The target here is single-stranded DNA-binding protein, and the binder is a 117-residue nanobody, numbered sequentially along its chain. Nothing has been measured: every structure and effect we will see comes from a prediction model.

Target sequence: MAKGFSQAVVMGNLVRDPETKQTNSGHSVTGFTLAVNGRNDDVAYIDCTAWNKGGETIAQYLHKGDPLLVSGRLNQSRWQDKDGNNRSRIDVVVDEFAFIGGKNNSDGSSTQTAPQANYDEPAPVSSINIADIPF

Starting nanobody: QVQLQESGGGLVEAGGSLRLSCLGSGLTSSIQVNGWFRQAPGKEREFVASIFRRDGSTNYADSVKGRFTISRDNAKNTVYLQMSSLKPEDTAVYYCAGQANIDLVVWGQGTQVTVSS

The predicted pose of the binder on its target:
């Protein structure tokens, strides 16, 4: 039968500094959370996971409060906490990202085509298959 | 919850071959990196091999390069470690592992591999 499909595009501000762990398997993993303001003072907190160089770049250049646009797939994980309760989490596994804000051109967006930070320049296409839609 | 179960361990003569299997159950699609680790008596657990879900890329510890191959069969929810040219130094409990995100790593219970000299 056909495989399911998921895709998310999320733009928001980092709730805290990203965290990167180096694994013994030759991969790195970076975790972060984006706060996405919605209507009526609602805020959605979207957990994100970025693997390898993309995640390292996010953690190197961005800190609590900084804006970020990501696109990727939804992933659900499940575990038991220390009290034995079943827990689950949905996160975005980042495929592509773009820096927002326009001013940090010289910071050298990652080689993954992060946007060039100039006031008048549009964000470069960061290999996102989604049209460059402003929020 | 994702669970991992190893099988295929046993006793083998030096120079021989053995294939380990790591059967996953639960939300195995959540795992982004699968790996094999090993622990010999009195030693720390060490990395052996890994495979990345997105692109199938693999990594190996230097001590096993050219002799071990990690592979993945998504239809069977199984990760394999093909071990060849086995040496007594490869004797250890072999663990499979899966990592879904920065906070979640799942381990199997381990399977013993013994390589006789």
């Amino acid at each position: 039968m056909a495989k399911g499909f998921s895709q998310a595009v999320v733009m928001g501000n980092l709730v805290r500094d990203p965290e990167t762990k180096q694994t013994n398997s030759g991969h790195s993993v970076t975790g972060f959370t984006l706060a996405v303001n919605g209507r009526n003072d609602d805020v959605a907190y979207i957990d994100c996971t970025a693997w390898n160089k993309g995640g390292e770049t996010i953690a190197q250049y961005l800190h609590k409060g900084d804006p970020l646009l990501v696109s990727g797939r939804l992933n659900q994980s499940r575990w038991q906490d220390k009290d034995g309760n079943n827990r689950s989490r949905i996160d975005v596994v980042v495929d592509e990202f773009a820096f927002i804000g326009g001013k940090n051109n010289s910071d050298g967006s990652s080689t993954q085509t992060a946007p060039q930070a100039n006031y008048d320049e549009p964000a470069p296409v960061s290999s996102i298959n989604i049209a460059d839609i402003p929020f | 919850q994702v669970q991992l179960q190893e099988s295929g361990g046993g006793l083998v003569e030096a120079g021989g071959s053995l294939r380990l299997s790591c059967l996953g159950s639960g939300l195995t699609s959540s795992i982004q990196v699968n790996g094999w680790f090993r622990q010999a008596p009195g030693k720390e657990r060490e990395f052996v091999a890994s495979i990345f879900r997105r692109d199938g890329s693999t990594n190996y510890a230097d001590s096993v390069k050219g002799r071990f191959t990690i592979s993945r069969d998504n239809a069977k929810n199984t990760v394999y470690l093909q071990m060849s040219s086995l040496k007594p130094e490869d004797t250890a409990v072999y663990y499979c592992a899966g990592q879904a995100n920065i906070d979640l790593v799942v381990w199997g219970q381990g399977t013993q591999v013994t390589v006789s000299s």

The nanobody begins spread across the target's strands. Its CDR1 runs beside the target's Asn75 to Arg78. Its CDR2 sets Phe52 against the target's His27 and Trp51. From CDR3, Ile102 nestles among the target's Glu19, Thr20, Lys21, Val29 and Gly31, while Asp103 pairs with the target's Arg89. Each round makes swaps in the best design so far, which we call the reference.

## Round 1: position 30

We begin in CDR1 with Ser30→Gly. The serine rests against the target's Ser77, and its backbone hydrogen-bonds to the target's Asn75.

Computationally, the variant binds better than the starting design, and it becomes the reference. Glycine keeps the backbone bond, and new hydrogen bonds link the binder's Gln3, Ser29 and Gln32 to the target's Gln80, Gln76 and Asn75, respectively. Shedding the side chain probably lets the loop settle against the strand.

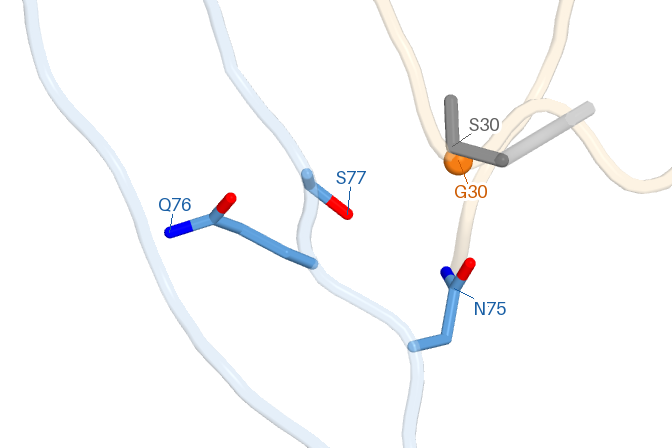
Ser30→Gly beside target Asn75, Gln76 and Ser77, with the old side chain gray, the new one orange and the target blue, as in all the close-ups. In every panel, a dashed line is a polar contact in that particular model; some don't hold up in repeat predictions, and the text doesn't count them.

## Round 2: positions 28 and 29

Next door is Thr28→Val/Ser29→Gly. The threonine only grazes the target's Arg78; the serine hydrogen-bonds to that arginine and to the target's Gln76 backbone.

The predicted effect on binding is an improvement, so both swaps carry forward. Val28 stays marginal, while Gly29 bonds to Arg78 backbone to backbone. That pairing may be the gain, though we cannot separate the swaps.

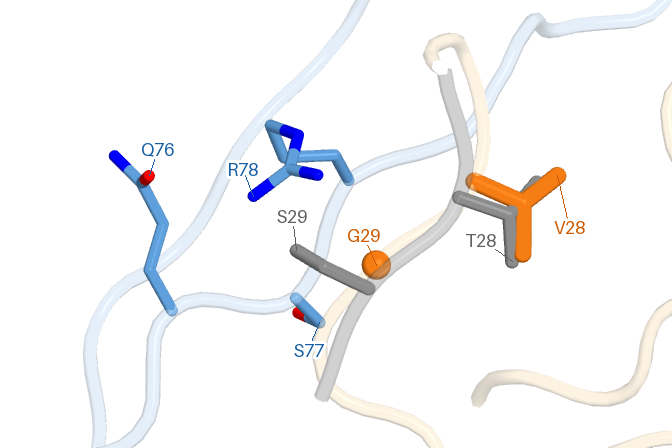
Thr28→Val/Ser29→Gly near target Gln76, Ser77 and Arg78.

## Round 3: position 104

In CDR3, Leu104→Pro replaces a side chain lying against the target's Trp79.

The modelled effect on binding is negative. Proline still meets Trp79, but the binder's Val105 and Trp107 leave the target's Phe135. Proline's ring restricts the backbone, which may suit this loop poorly.

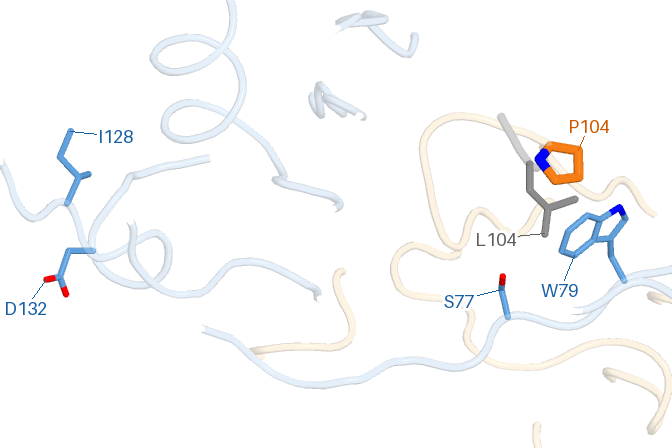
Leu104→Pro with target Ser77, Trp79, Ile128 and Asp132.

## Round 4: position 52

Phe52→Met changes the CDR2 ring that sits against the target's His27 and Trp51.

In the prediction, this binder performs like the reference, which stays. Methionine reaches both rings, so a flexible nonpolar chain seems sufficient. The binder's Val105 and Trp107 again leave the target's Phe135, so that loss alone hardly explains round 3.

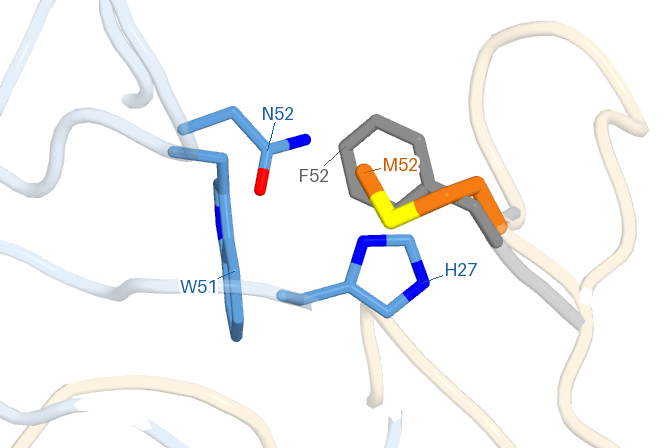
Phe52→Met with target His27, Trp51 and Asn52.

## Round 5: position 54

Now take Arg54→Asn in CDR2. The arginine forms a salt bridge with the target's Asp95 and bonds to its Val94 backbone, but lies near its positively charged Arg73.

This variant is expected to bind on par with the reference, and is not kept. Asparagine loses both bonds and just brushes Arg73. Relief from charge repulsion may offset the loss.

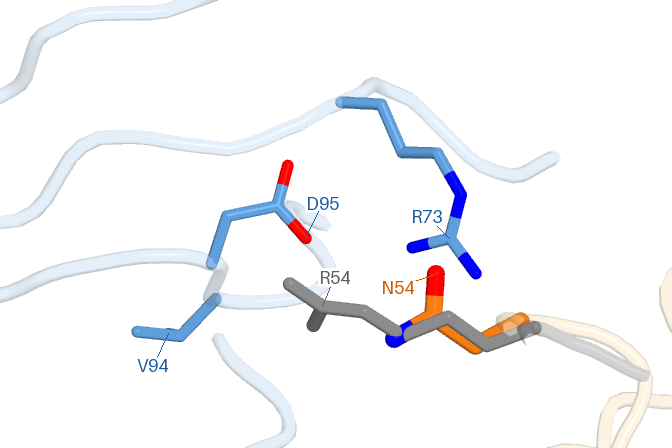
Arg54→Asn with target Arg73, Val94 and Asp95.

## Round 6: position 30

Gly30→Asn adds a polar side chain where the binder's backbone bonds to the target's Asn75.

Computationally, the variant compares very unfavorably with the reference. Asparagine keeps that bond and adds one to the target's Gln76 backbone, yet the binder's Gln1 and Gln3 let go of the target's Gln80. Making room for a side chain probably disturbs the fit farther along the strand.

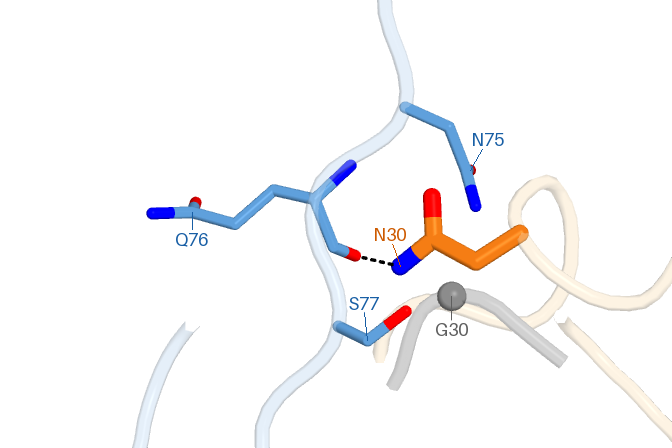
Gly30→Asn with target Asn75, Gln76 and Ser77.

## Round 7: positions 30 and 50

Gly30→Thr/Ser50→Pro alters the same glycine, along with a CDR2 serine that hydrogen-bonds to the target's Ser25 backbone.

Judged against the reference, the predicted effect is a large reduction in binding. Threonine adds hydrogen bonds to the target's Asn75, Gln76 and Ser77, while proline touches Ser25 without bonding to it. The pose shifts, and the binder again releases the target's Gln80. Either swap could be responsible.

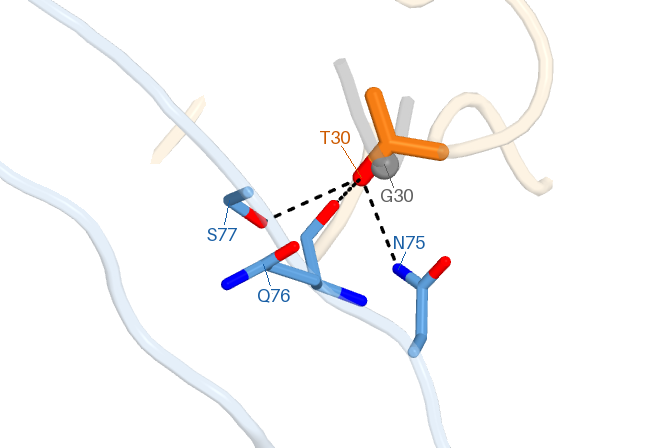
Gly30→Thr with target Asn75, Gln76 and Ser77.

## Round 8: positions 99 and 104

Back in CDR3, we have Gln99→Arg/Leu104→Val. The glutamine lies against the target's Trp51 and Phe135, the leucine against its Trp79.

The computed effect on binding is positive, and this becomes the reference. Arginine keeps those contacts, reaches the target's Thr23 and Val29, and bonds to the Phe135 backbone, despite the like charge of the target's Lys21 nearby. Valine retains Trp79, and the binder's Arg54 gains a salt bridge to the target's Asp120. Arginine's longer reach plausibly helps, but neither swap is tested alone.

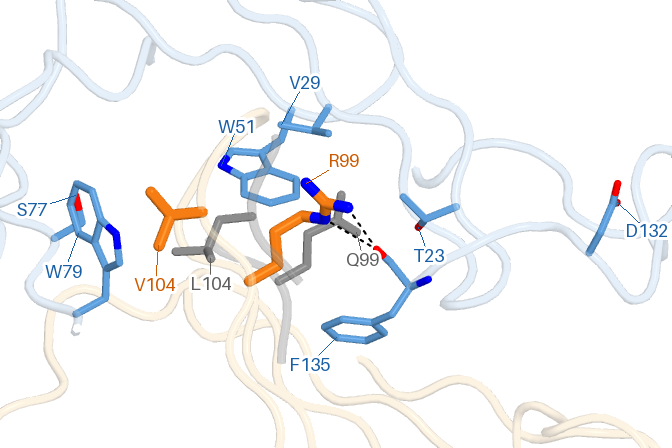
Gln99→Arg/Leu104→Val with target Thr23, Val29, Trp51, Trp79 and Phe135.

## Round 9: positions 29 and 106

Consider Gly29→Arg/Val106→Lys. The glycine pairs with the target's Arg78 backbone; the valine, in CDR3, skims the target's Trp79.

In the model, this binder falls far short of the reference. Lysine settles against Trp79, but Arg29 loses the pairing. The binder's Leu27 also loses its backbone bond to Trp79, and its Gln3 leaves the target's Gln80. A bulky positive residue near Arg78 may pry the loop away, though lysine could contribute.

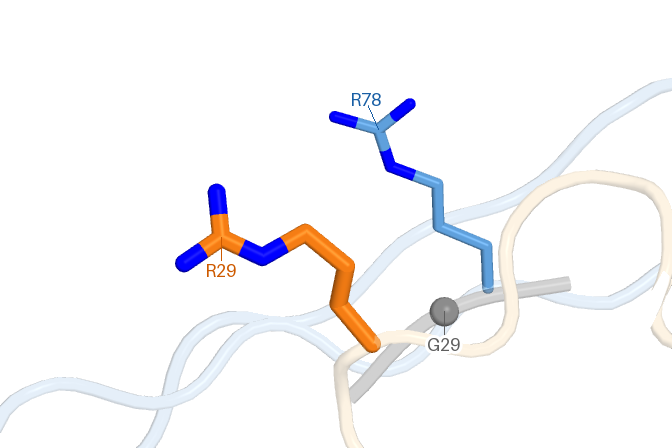
Gly29→Arg beside target Arg78.

## Round 10: positions 29 and 54

Gly29→Thr/Arg54→Trp replaces that glycine again, plus the arginine that bridges to the target's Asp95 and Asp120.

This variant is predicted to bind more weakly than the reference. Threonine preserves the backbone pairing with the target's Arg78 and adds hydrogen bonds. Tryptophan gives up the salt bridges to lean on the target's Arg73. Bulk at either position might cost something; the contacts do not tell us which.

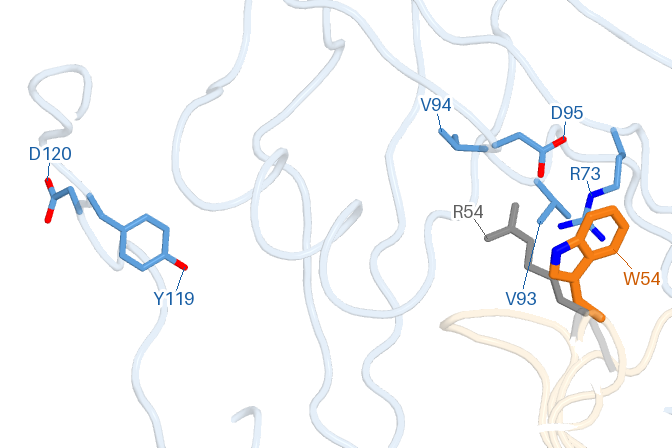
Arg54→Trp with target Arg73, Val94, Asp95 and Asp120.

## Round 11: position 53

Arg53→Ser changes a CDR2 residue with no lasting hold on the target.

Computationally, the variant binds comparably to the reference, which remains. Serine finds no steady partner either, so this position probably contributes little.

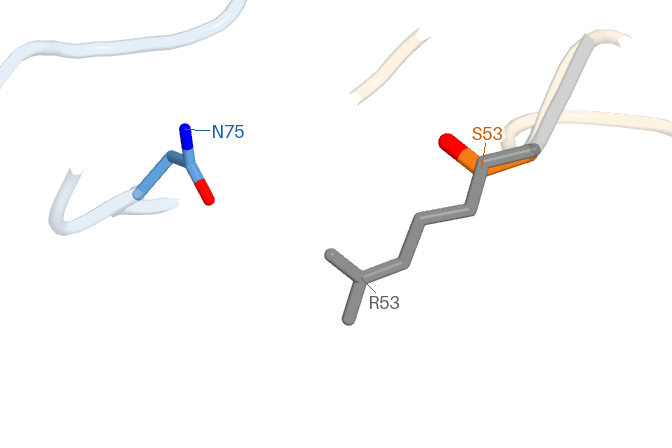
Arg53→Ser with target Asn75.

## Round 12: positions 30 and 102

Gly30→Glu/Ile102→Trp involves both CDR1 and CDR3. The glycine bonds to the target's Asn75, while the isoleucine covers the target's Glu19 to Lys21 and Val29 to Gly31.

The predicted effect is a steep reduction in binding. Glutamate gains a salt bridge with the target's Arg73, and tryptophan keeps most of isoleucine's contacts. But the binder's Gln3 and Leu27 lose their bonds to the target's Gln80 and Trp79. This echoes round 6 and suggests crowding at position 30, without clearing tryptophan.

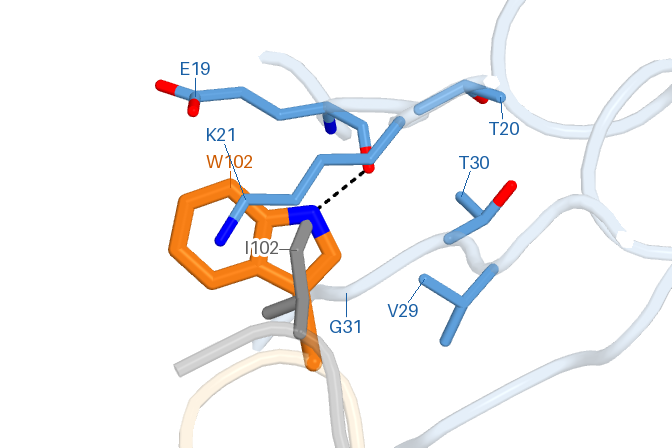
Ile102→Trp with target Glu19 to Lys21 and Val29 to Gly31.

## Round 13: positions 30 and 102

Gly30→Asn/Ile102→Trp replaces the same two residues, starting from the same contacts.

The modelled effect on binding is negative. Asparagine trades the bond to the target's Asn75 for one to its Gln76. Tryptophan loses the target's Thr20 and Thr30 and the backbone bond to its Lys21. Both sites seem to fit less well, and we cannot apportion the cost.

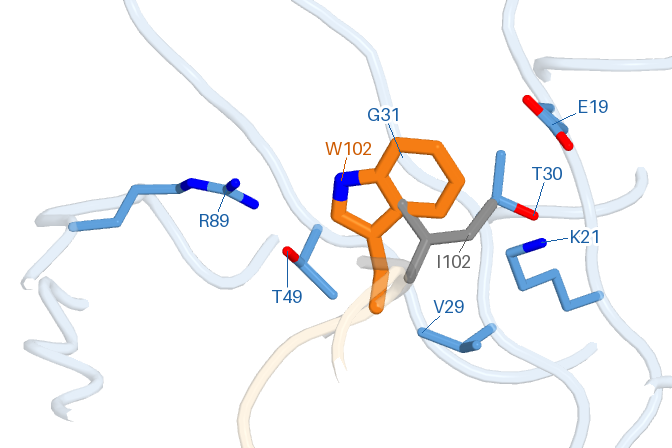
Ile102→Trp with target Glu19, Lys21, Val29, Thr30 and Gly31.

## Round 14: position 30

Here Gly30→Thr comes alone, at the backbone link to the target's Asn75.

This binder is predicted to underperform the reference by a wide margin. Threonine keeps the link and presses on the target's Gln76 and Ser77, while the binder's Gln3 and Leu27 lose their bonds to the target's Gln80 and Trp79. Even a modest side chain appears to unseat this stretch.

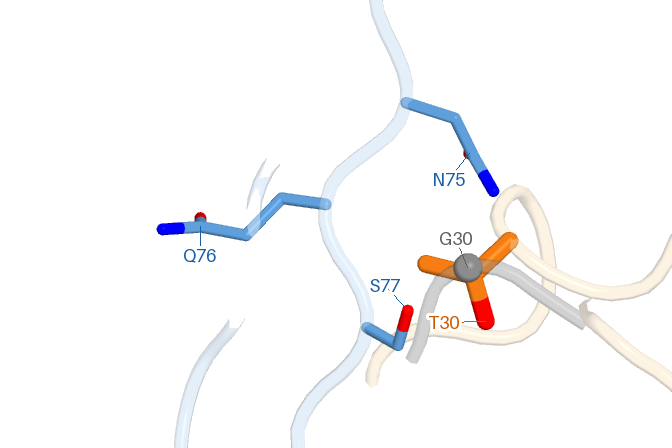
Gly30→Thr on its own, with target Asn75, Gln76 and Ser77.

## Round 15: positions 34 and 54

Asn34→Met/Arg54→Ile takes a CDR1 residue at the fringe of the target's Phe135, together with the arginine bridging to its Asp95 and Asp120.

We expect binding on par with the reference, which is retained. Methionine stays peripheral, and isoleucine only grazes the target's Trp51, Arg73 and Val93. As in round 5, salt bridges here look dispensable, perhaps because water competes for the charges.

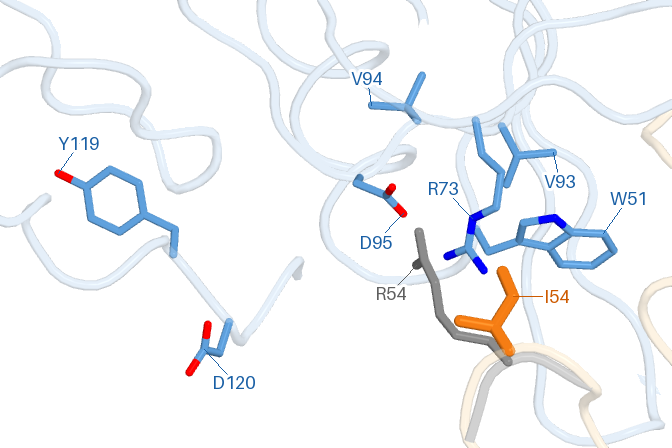
Arg54→Ile with target Trp51, Arg73, Val93, Asp95 and Asp120.

## Round 16: positions 29 and 100

In Gly29→Gln/Ala100→Asn, the glycine is the one paired with the target's Arg78. The alanine, in CDR3, lies lightly against the target's Trp51, Asn75 and Ser77.

Computationally, the variant binds far less well than the reference. The model cannot place it reliably, so we have no new contacts to read. Both swaps add bulk near the same strand, and crowding is only a guess.

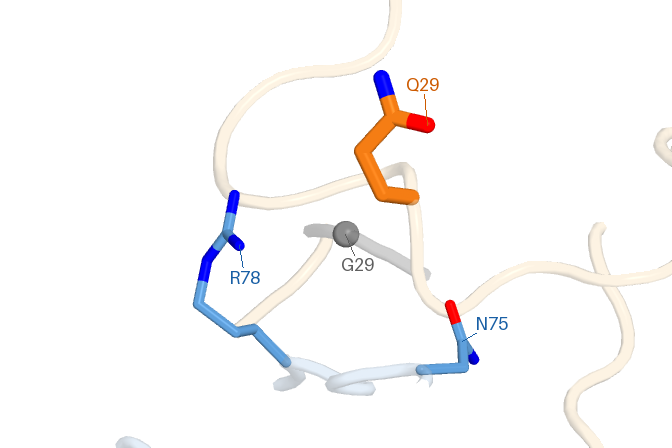
Gly29→Gln, laid onto the earlier design's pose, with target Asn75 and Arg78.

## Round 17: position 26

Gly26→Ser changes another CDR1 glycine, whose backbone bonds to the target's Arg78.

The predicted effect on binding is neutral, and the reference stands. Serine barely reaches Arg78, and the binder's Arg54 loses its bridge to the target's Asp120. Neither bond seems essential.

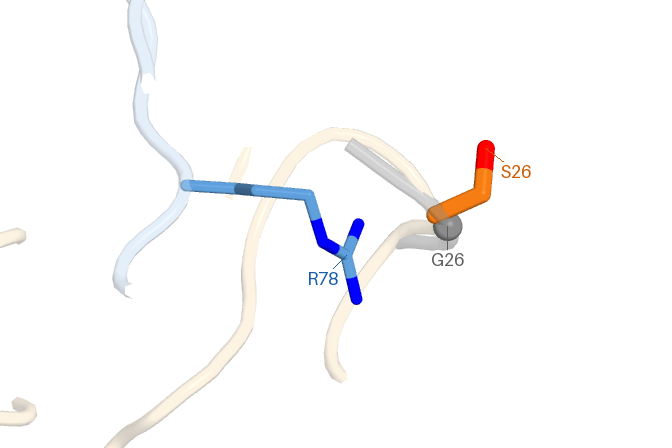
Gly26→Ser beside target Arg78.

## What the predictions favor

The best design is the one from round 8, carrying Thr28→Val/Ser29→Gly/Ser30→Gly/Gln99→Arg/Leu104→Val. It is predicted to bind far better than the start, with a confidently modelled interface.

Final nanobody: QVQLQESGGGLVEAGGSLRLSCLGSGLVGGIQVNGWFRQAPGKEREFVASIFRRDGSTNYADSVKGRFTISRDNAKNTVYLQMSSLKPEDTAVYYCAGRANIDVVVWGQGTQVTVSS

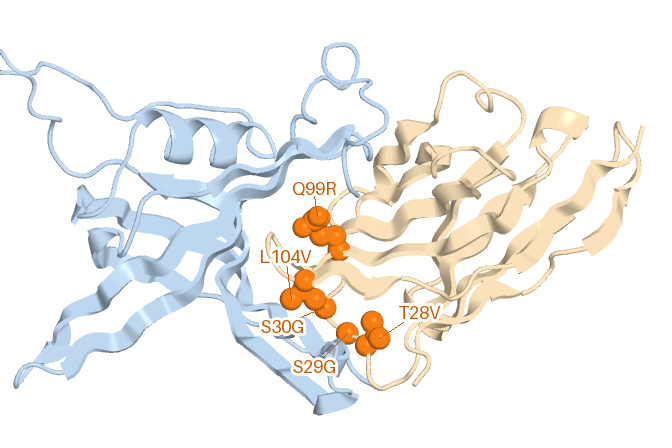
The final complex, with the target pale blue, the binder pale orange and the side chains changed from the start as orange spheres.

Above all, the predictions favor a CDR1 that meets the target's Asn75 to Gln80 through its backbone. That means glycine at binder position 30, and probably at 29, where every replacement for glycine came with a second swap. Side chains at 30 can add hydrogen bonds or a salt bridge and still fare worse, often as the binder's Gln3 and Leu27 lose their hold.

In CDR3, the favored combination is a long arginine at 99, reaching the target's Trp51 and Phe135, with valine at 104 against its Trp79. The binder's Ile102 and Asp103 supply nonpolar packing and a salt bridge throughout the best designs, though neither was changed alone. In CDR2, phenylalanine or methionine at 52 covers the target's His27 and Trp51, and neither 53 nor 54 appears to need its charge.

The things to avoid, on these predictions, are a side chain at binder position 30, proline at 104 and, less certainly, added bulk at 29 or 102.